Target, a HIT domain-containing protein from Lentisphaerota: MDNCVFCRIIAGGLPSDKVYEDDLVVAFLDIAPLCKGHSLIVPKEHHNSLTTLPPVFSARMMEVAPKLGVALMRAVGGDGFNLLLSNGACAGQVVPHVHLHVIPRRNDDGVRLPAKTTPYDNPEEKADILSKTKARLNA

Starting binder: NYDDFELFIDIKEISDGKFRAKVYLRNKKKELELEFEGDIEKIAMVLYMVFAYIIKNKLYKFFQ

Predicted starting complex, target first:
């Protein structure tokens, strides 16, 4: 995809600081990291949504993600890591090519993830959402 | 949009080589939370199962 920044990185048309690469995925440092070592795991085939991505790619991404997370955590002297996938623009996906964030974390890094919770307005709203969801799942 | 969702996983090392993972999966209709502990191999296996669940639920949407 000529206008996809991740496709251009995969094809060698844009530079990246790669930390891992195999036949299905590539991982590289985020250019605007939330925390030091913040990386992206990207499948080498262009799909906007995880729901259209062939399972062989998502399987490889999940195989790599925890190992990369530990490696990055160790490299920065961290205490843990986050994995974040935002699927769809409403969920915060800015680049429309599936990618998984790997974010090394330190207990004192001051970064707040995930976002603030949103309570239901009242019990009736919750009950209504539940009822409608069950109906659609059973249809 | 029914396809929009966020997967967030918080992984903390609680002792050398042992981790606690908290998994949050959210969309407009569903919220899934789970917590487990294990080595990195167990974390990888469970994450694979979470992604398989996401794929399976995509198929159910065609019947809505």
């Amino acid at each position: 995809m000529d206008n996809c920044v991740f496709c251009r990185i995969i094809a060698g048309g844009l530079p990246s600081d790669k930390v891992y690469e195999d036949d299905l995925v590539v991982a590289f440092l985020d250019i605007a990291p939330l925390c030091k070592g913040h990386s992206l795991i990207v499948p080498k085939e262009h799909h906007n949504s995880l729901t259209t991505l062939p399972p062989v790619f998502s399987a490889r991404m999940m195989e790599v993600a925890p190992k990369l997370g530990v490696a990055l955590m160790r490299a920065v002297g961290g205490d843990g890591f986050n994995l974040l996938l935002s699927n769809g623009a409403c969920a915060g996906q800015v680049v429309p090519h599936v990618h998984l964030h790997v974010i090394p974390r330190r207990n004192d890094d001051g970064v707040r993830l995930p976002a603030k919770t949103t309570p239901y307005d009242n019990p009736e709203e919750k009950a209504d959402i539940l009822s409608k969801t069950k109906a659609r799942l059973n249809a | 949009n029914y396809d929009d969702f966020e997967l967030f996983i918080d992984i903390k090392e609680i002792s050398d080589g042992k981790f606690r993972a908290k998994v949050y999966l959210r969309n407009k209709k569903k919220e899934l939370e789970l917590e487990f502990e294990g080595d990195i191999e167990k974390i990888a296996m469970v994450l694979y199962m979470v992604f398989a669940y996401i794929i399976k639920n995509k198929l159910y949407k065609f019947f809505q």

Every structure and outcome here is a computed prediction, not a laboratory measurement.

## Variant 1

In the computational model, does F8N tighten or loosen the complex with the target?

Result: It loosens the complex. Phe8, in the binder's first strand, lies against target Asn82, Leu84, Leu113 and Pro114. With asparagine there, the binder cannot be placed reliably. A small polar side chain probably covers this largely hydrophobic patch poorly.

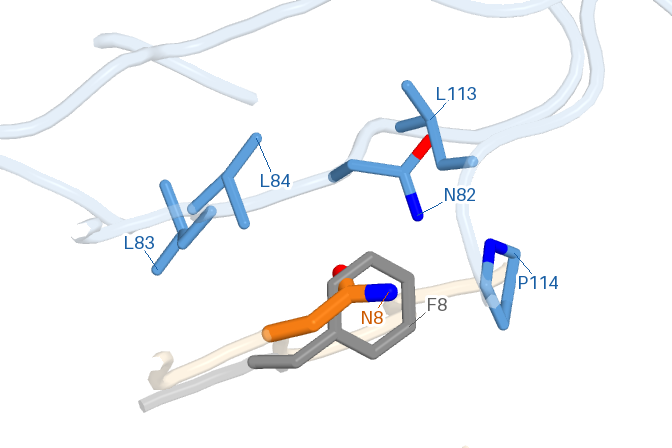
F8N near target Asn82, Leu84, Leu113 and Pro114, with the old side chain gray, the new one orange and target residues blue. Throughout, dashed lines are the polar contacts of just the one model drawn; the text goes by what most predictions agree on, which may be fewer bonds.

## Variant 2

For predicted binding, is F63L+Q64A an upgrade or a downgrade?

Result: Neither; a sideways move, so the starting binder stays. At the binder's C-terminus, position 63 has no lasting target contact with either residue, and Gln64 only grazes target Leu137, a touch that alanine loses. This end seems to contribute little.

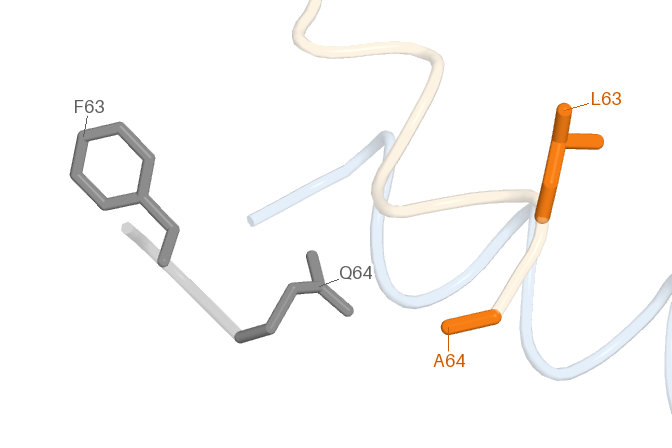
F63L+Q64A, with the old binder overlaid on the new pose and no target residue close enough to draw.

## Variant 3

Is E6Q+Y48S expected to make the binder bind better?

Result: Yes, predicted binding goes up, and this becomes the running best. In the first strand, Gln6 keeps glutamate's contact with target Leu84 and adds a hydrogen bond to Ser86. In the first helix, Ser48 trades tyrosine's packing against target Ala59 for a hydrogen bond to the Glu63 backbone. Either new bond could help, but the substitutions are not tested separately.

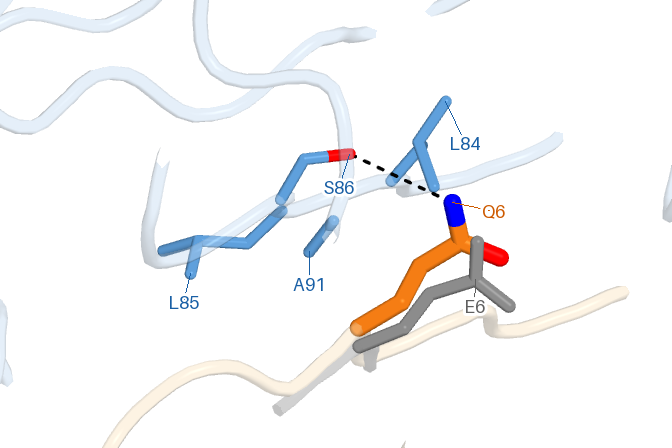
E6Q beside target Leu84, Leu85 and Ser86.

## Variant 4

Does D4L+L7A tighten or loosen the modelled complex?

Result: It loosens it greatly. In the binder's N-terminal loop, Leu4 still touches target Gly88 and Cys90 but cannot make aspartate's hydrogen bond to the Cys90 backbone. Ala7 keeps the strand's backbone bond to target Leu85, though its smaller side chain may support the binder's fold less well. Either could be responsible.

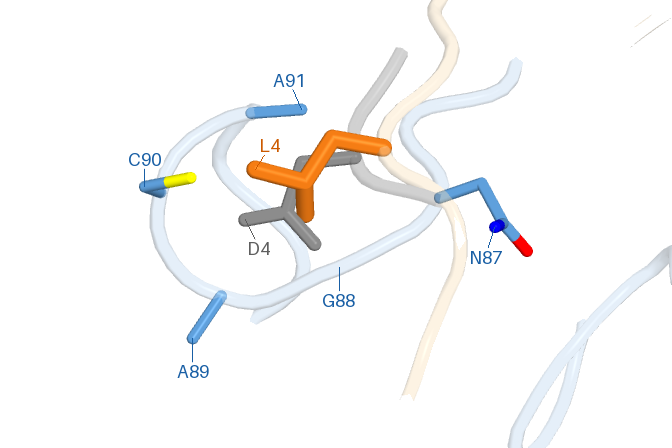
D4L beside target Gly88 and Cys90.

## Variant 5

Is D4E+K30D a predicted upgrade or downgrade for binding?

Result: A downgrade. Glu4 keeps the charge but loses the hydrogen bond to target Cys90 and the contact with Gly88, perhaps because it is too long. Binder loop residue Lys30 rests against target Tyr120 and Ile129 and forms a salt bridge with Glu125. Aspartate reverses that charge and merely brushes Ile129, so both substitutions give something up.

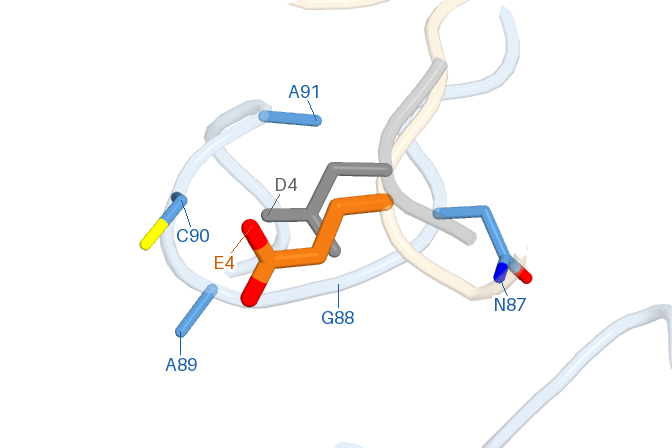
D4E near target Gly88 and Cys90.

## Variant 6

Does D3E+A44L improve predicted binding?

Result: No, the binder is expected to bind much worse. In the N-terminal loop, Asp3 makes a backbone hydrogen bond to target Asn87, which Glu3 hardly reaches. In the first helix, Leu44 meets target Glu63 and Pro66 just as alanine does. The lost bond or crowding by leucine may explain the drop.

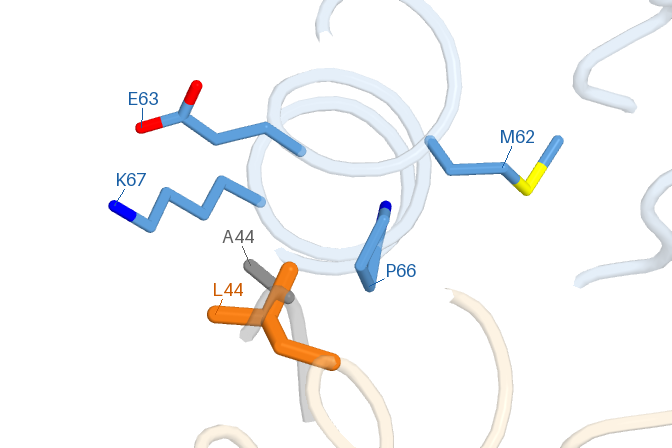
A44L facing target Glu63 and Pro66.

## Variant 7

In the model, does F5Q+I9F tighten or loosen the complex?

Result: It loosens it sharply, leaving no dependable pose. Both positions lie in the binder strand that pairs with the target's sheet. Phe5 contacts target Leu50 and Asn87, while Ile9 contacts Met62 and Leu83. Glutamine removes a hydrophobic ring and phenylalanine may overfill isoleucine's space; either could disturb the pairing.

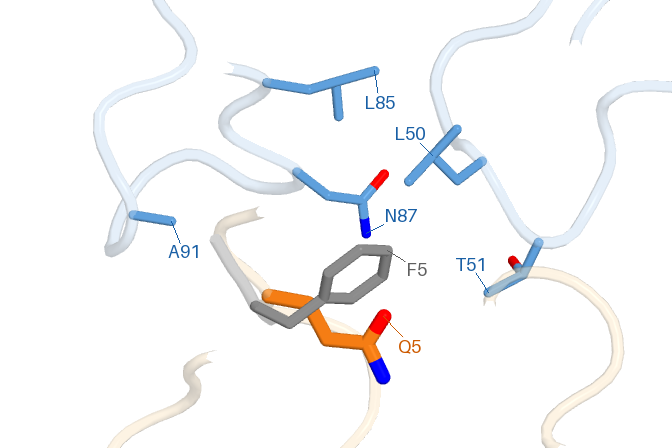
F5Q near target Leu50, Leu85 and Asn87.

## Variant 8

For computed binding, is I43L+K61R an upgrade or a downgrade?

Result: Neither, and the running best stands. In the first helix, Leu43 sits against target Pro66 as isoleucine does. Position 61, in the second helix, makes no consistent target contact either way. Both substitutions preserve the side chain's character, which fits the outcome.

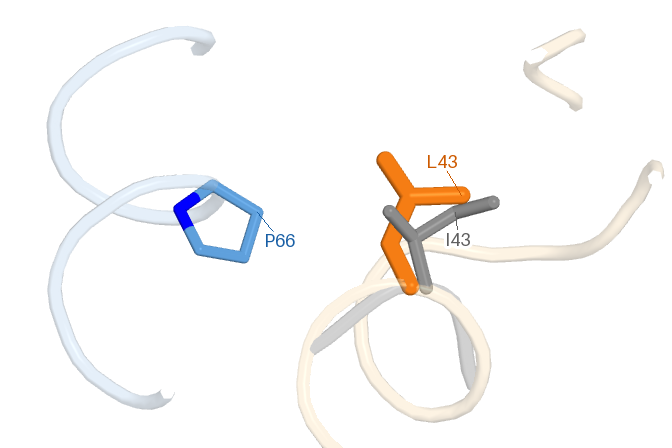
I43L beside target Pro66.

## Variant 9

Is F19E+F51M predicted to strengthen binding?

Result: No, predicted binding falls steeply. Phe19, in the second strand, covers target Val70 and Met73, and glutamate loses both. Binder Glu13 also loses its backbone bond to target Asp79. Met51, in the first helix, keeps phenylalanine's contacts with target Leu50, Ser58 and Met62, so the charge at position 19 is the likelier cause.

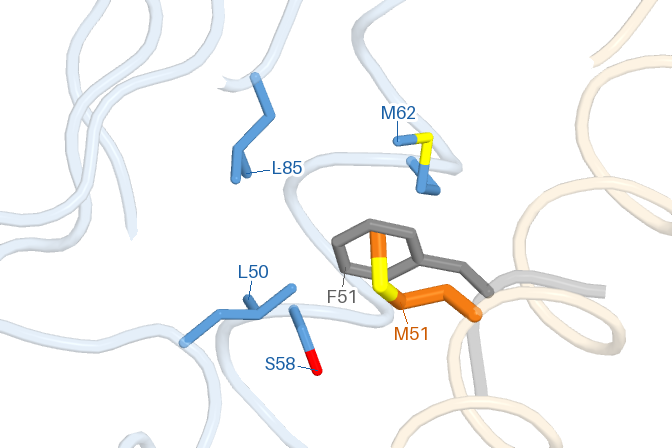
F51M among target Leu50, Ser58 and Met62.

## Variant 10

Does L47F tighten or loosen the computed complex?

Result: It loosens the complex. Leu47, in the first helix, touches target Met62, and phenylalanine reaches Pro66 and Leu83 as well. However, the backbone bond between binder Glu13 and target Asp79 disappears. The larger ring may shift the binder enough to strain its strand pairing.

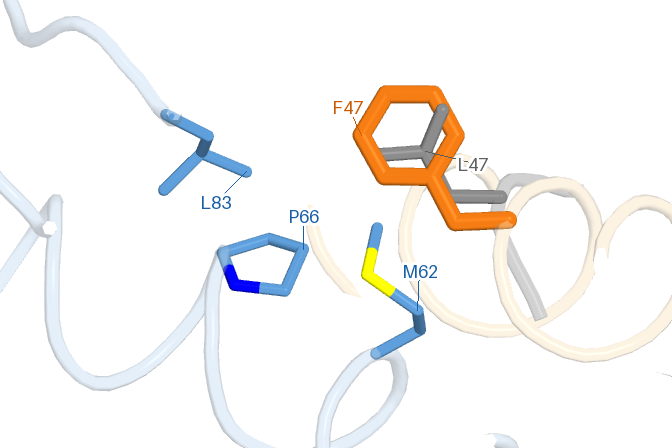
L47F against target Met62, Pro66 and Leu83.

## Variant 11

Is S48F+I55F an upgrade or a downgrade for modelled binding?

Result: A downgrade. Phe48 replaces serine's hydrogen bond to target Glu63 with packing against Ala59 and Glu63. Phe55 adds target Pro55 and Ser58 to isoleucine's Leu50 contact, while binder Phe51 loses Ser58. Extra bulk along the first helix may crowd the interface more than it fills it.

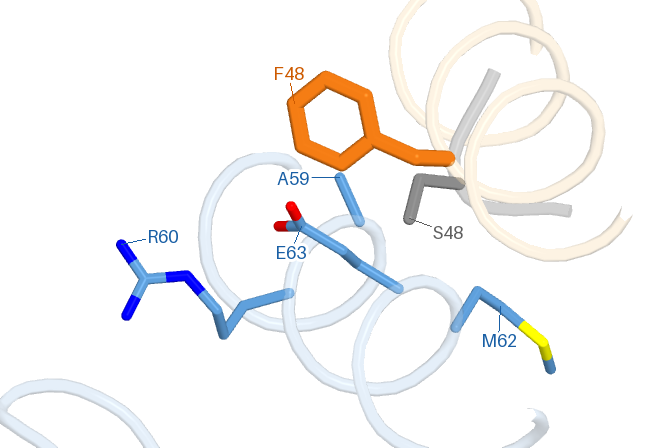
S48F beside target Ala59 and Glu63.

## Variant 12

Should F8D+F19W make the binder bind better, according to the model?

Result: No, it is predicted to bind far worse, with no trustworthy pose. Asp8 brings a charge to the patch around target Leu84, Leu113 and Pro114, and Trp19 enlarges the ring facing Val70 and Met73. Since F8N alone also unsettles the pose, Asp8 may be enough, leaving tryptophan's effect unknown.

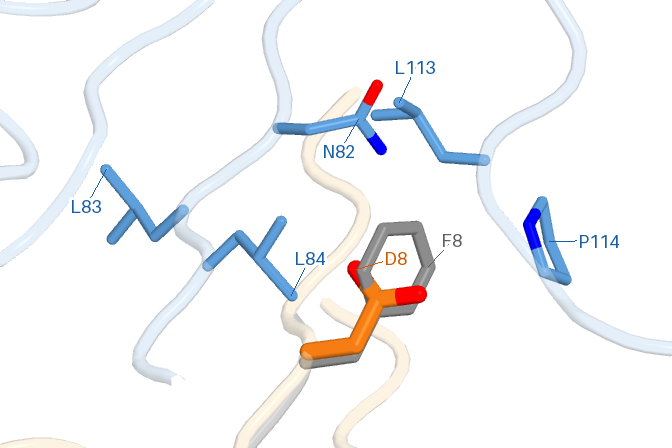
F8D near target Asn82, Leu84, Leu113 and Pro114.

## Variant 13

In the prediction, does K28L tighten or loosen the complex?

Result: It tightens the complex, and K28L joins E6Q+Y48S in the running best. Neither lysine nor leucine at this binder loop position holds a steady contact with the target, so the contacts do not explain the gain.

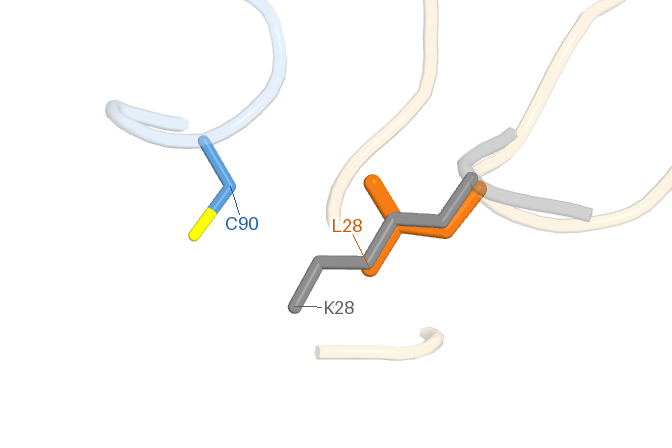
K28L with target Cys90.

## Variant 14

For predicted binding, is F5Y an upgrade or a downgrade?

Result: A large downgrade. Tyr5 retains the first strand's packing against target Leu50 and Asn87 and its backbone bond to Asn87, so no lost contact accounts for this. The added hydroxyl may be hard to accommodate beside hydrophobic Leu50.

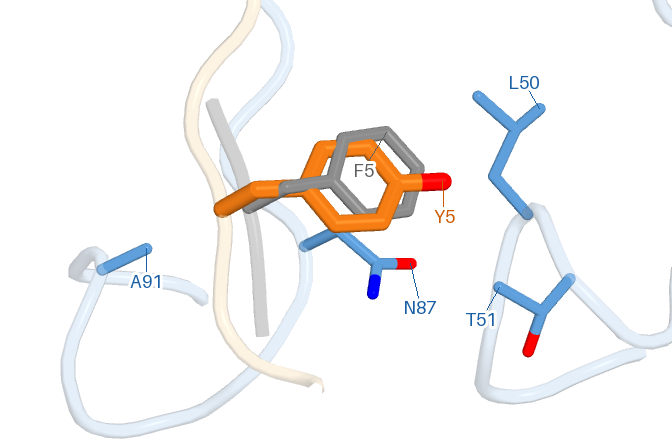
F5Y near target Leu50 and Asn87, with the old binder overlaid on the new pose.

## Variant 15

Does Q6E+L28D raise computed binding?

Result: No, the model has it binding worse. Glu6 still touches target Leu84 but loses the hydrogen bond to Ser86, while Asp28 remains without a stable target contact. Each substitution puts a negative charge in place of a residue adopted earlier, and their effects cannot be separated.

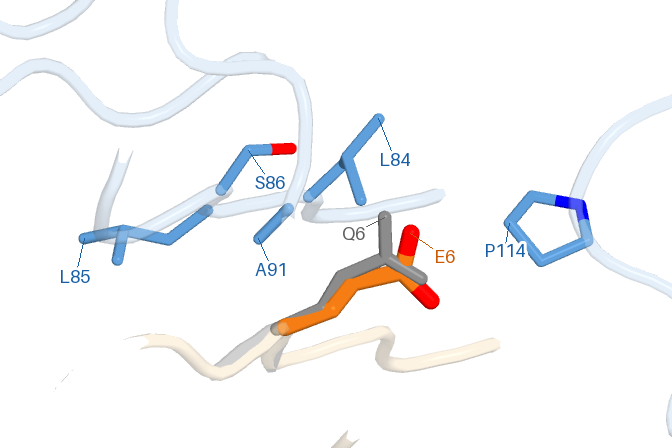
Q6E beside target Leu84 and Ser86, with the old binder overlaid on the new pose.

## Variant 16

Does E41D tighten or loosen the modelled complex?

Result: Neither; it is essentially unchanged, and E41D is not carried forward. Glu41, in the first helix, forms a salt bridge with target Lys67, and the shorter aspartate keeps it. Lysine's flexibility probably absorbs the difference.

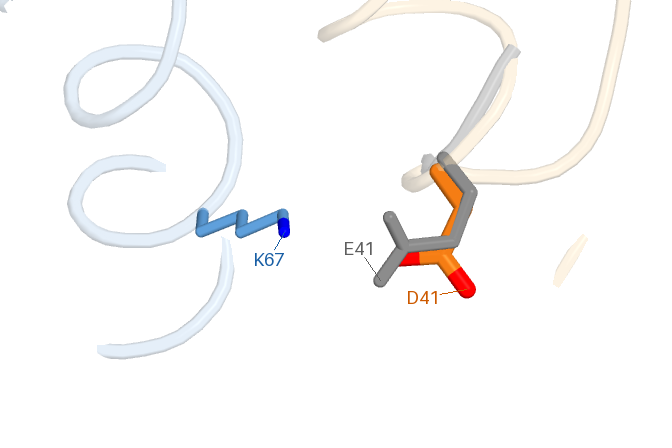
E41D beside target Lys67.

## Variant 17

In the model, is F5M+E13K an upgrade or a downgrade for binding?

Result: A major downgrade. Met5 keeps the contacts with target Leu50 and Asn87, though without a flat, rigid ring. Further along the strand, Lys13 keeps the backbone bond to target Asp79 but loses glutamate's salt bridge with Arg74. Like-charge repulsion is plausible, but position 5 is sensitive too and may share the cost.

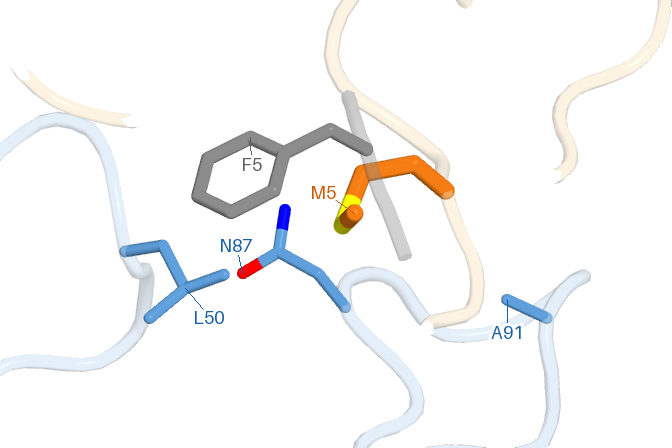
F5M near target Leu50 and Asn87.

## Variant 18

Is F8L+I40T expected to improve binding?

Result: No, predicted binding drops. Leu8 still meets target Asn82, Leu84 and Leu113, suggesting that a hydrophobic residue can preserve the pose. In the first helix, Thr40 keeps target Pro66 but loses Val70. Binder Phe19 also leaves target Met73, and binder Glu41 loses its salt bridge. Reduced hydrophobic coverage at either substituted position could be the cause.

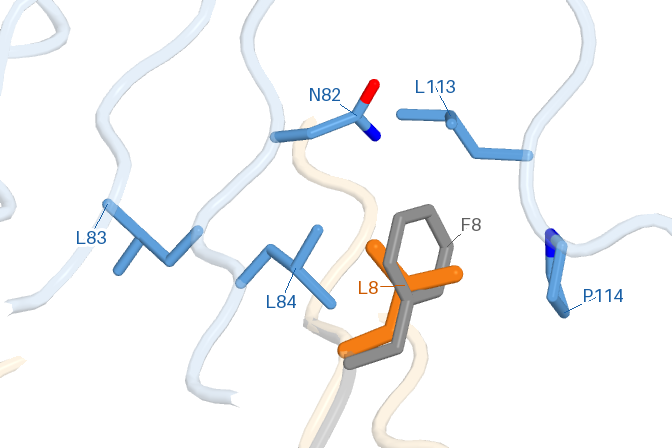
F8L near target Asn82, Leu84 and Leu113, with the old binder overlaid on the new pose.

## Variant 19

In the computational model, does A44T+F51M tighten or loosen the complex?

Result: It tightens the complex and becomes the running best. In the first helix, Thr44 touches target Glu63 as well as Pro66, and flexible Met51 keeps phenylalanine's contacts with Leu50, Ser58 and Met62. Binder Leu47 regains target Met62. Neither substitution can claim the gain alone, but it strengthens the case that F19E causes the loss in variant 9.

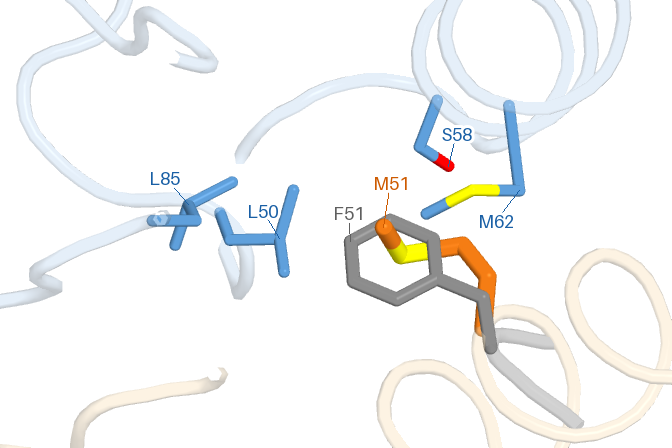
F51M facing target Leu50, Ser58 and Met62.

## The resulting binder

The best design overall carries E6Q+K28L+A44T+Y48S+F51M. It has a confidently modelled interface and is predicted to bind far better than the starting binder.

Final sequence: NYDDFQLFIDIKEISDGKFRAKVYLRNLKKELELEFEGDIEKITMVLSMVMAYIIKNKLYKFFQ

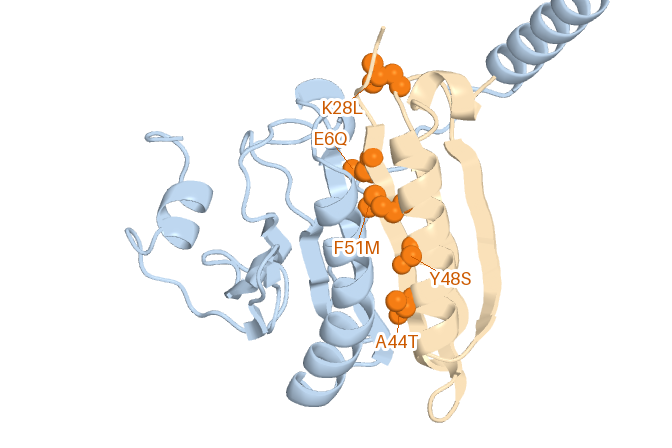
The whole final complex, with the target pale blue, the binder pale orange and side chains that differ from the start as orange spheres.

## What the target wants

The predictions favor a binder strand that extends the target's sheet, with binder positions 5, 7, 9, 11 and 13 making backbone bonds to target Asn87, Leu85, Leu83, Phe81 and Asp79. Phenylalanine is preferred at position 5, against target Leu50, and at position 8, over Leu84, Leu113 and Pro114. Around these, the favored design keeps binder Asp4 bonded to target Cys90, Asp10 to Asn82 and Glu13 to Arg74. It also has binder Gln6 and Ser48, although their earlier hydrogen bonds do not persist in the final model, and Leu28, whose benefit is unexplained.

Against the target's helices, the predictions favor hydrophobic binder residues at Phe19 and Ile40, covering target Val70, Met73 and Pro66. Small or medium side chains suit the rest of the binder's first helix, as with Thr44, Leu47, Met51 and Ile55.

They disfavor polar or charged residues on the hydrophobic patches, even a hydroxyl at binder position 5, and extra bulk at position 47. Variants that reverse a salt-bridging charge or enlarge positions 48 and 55 also fare worse, though those changes come in pairs.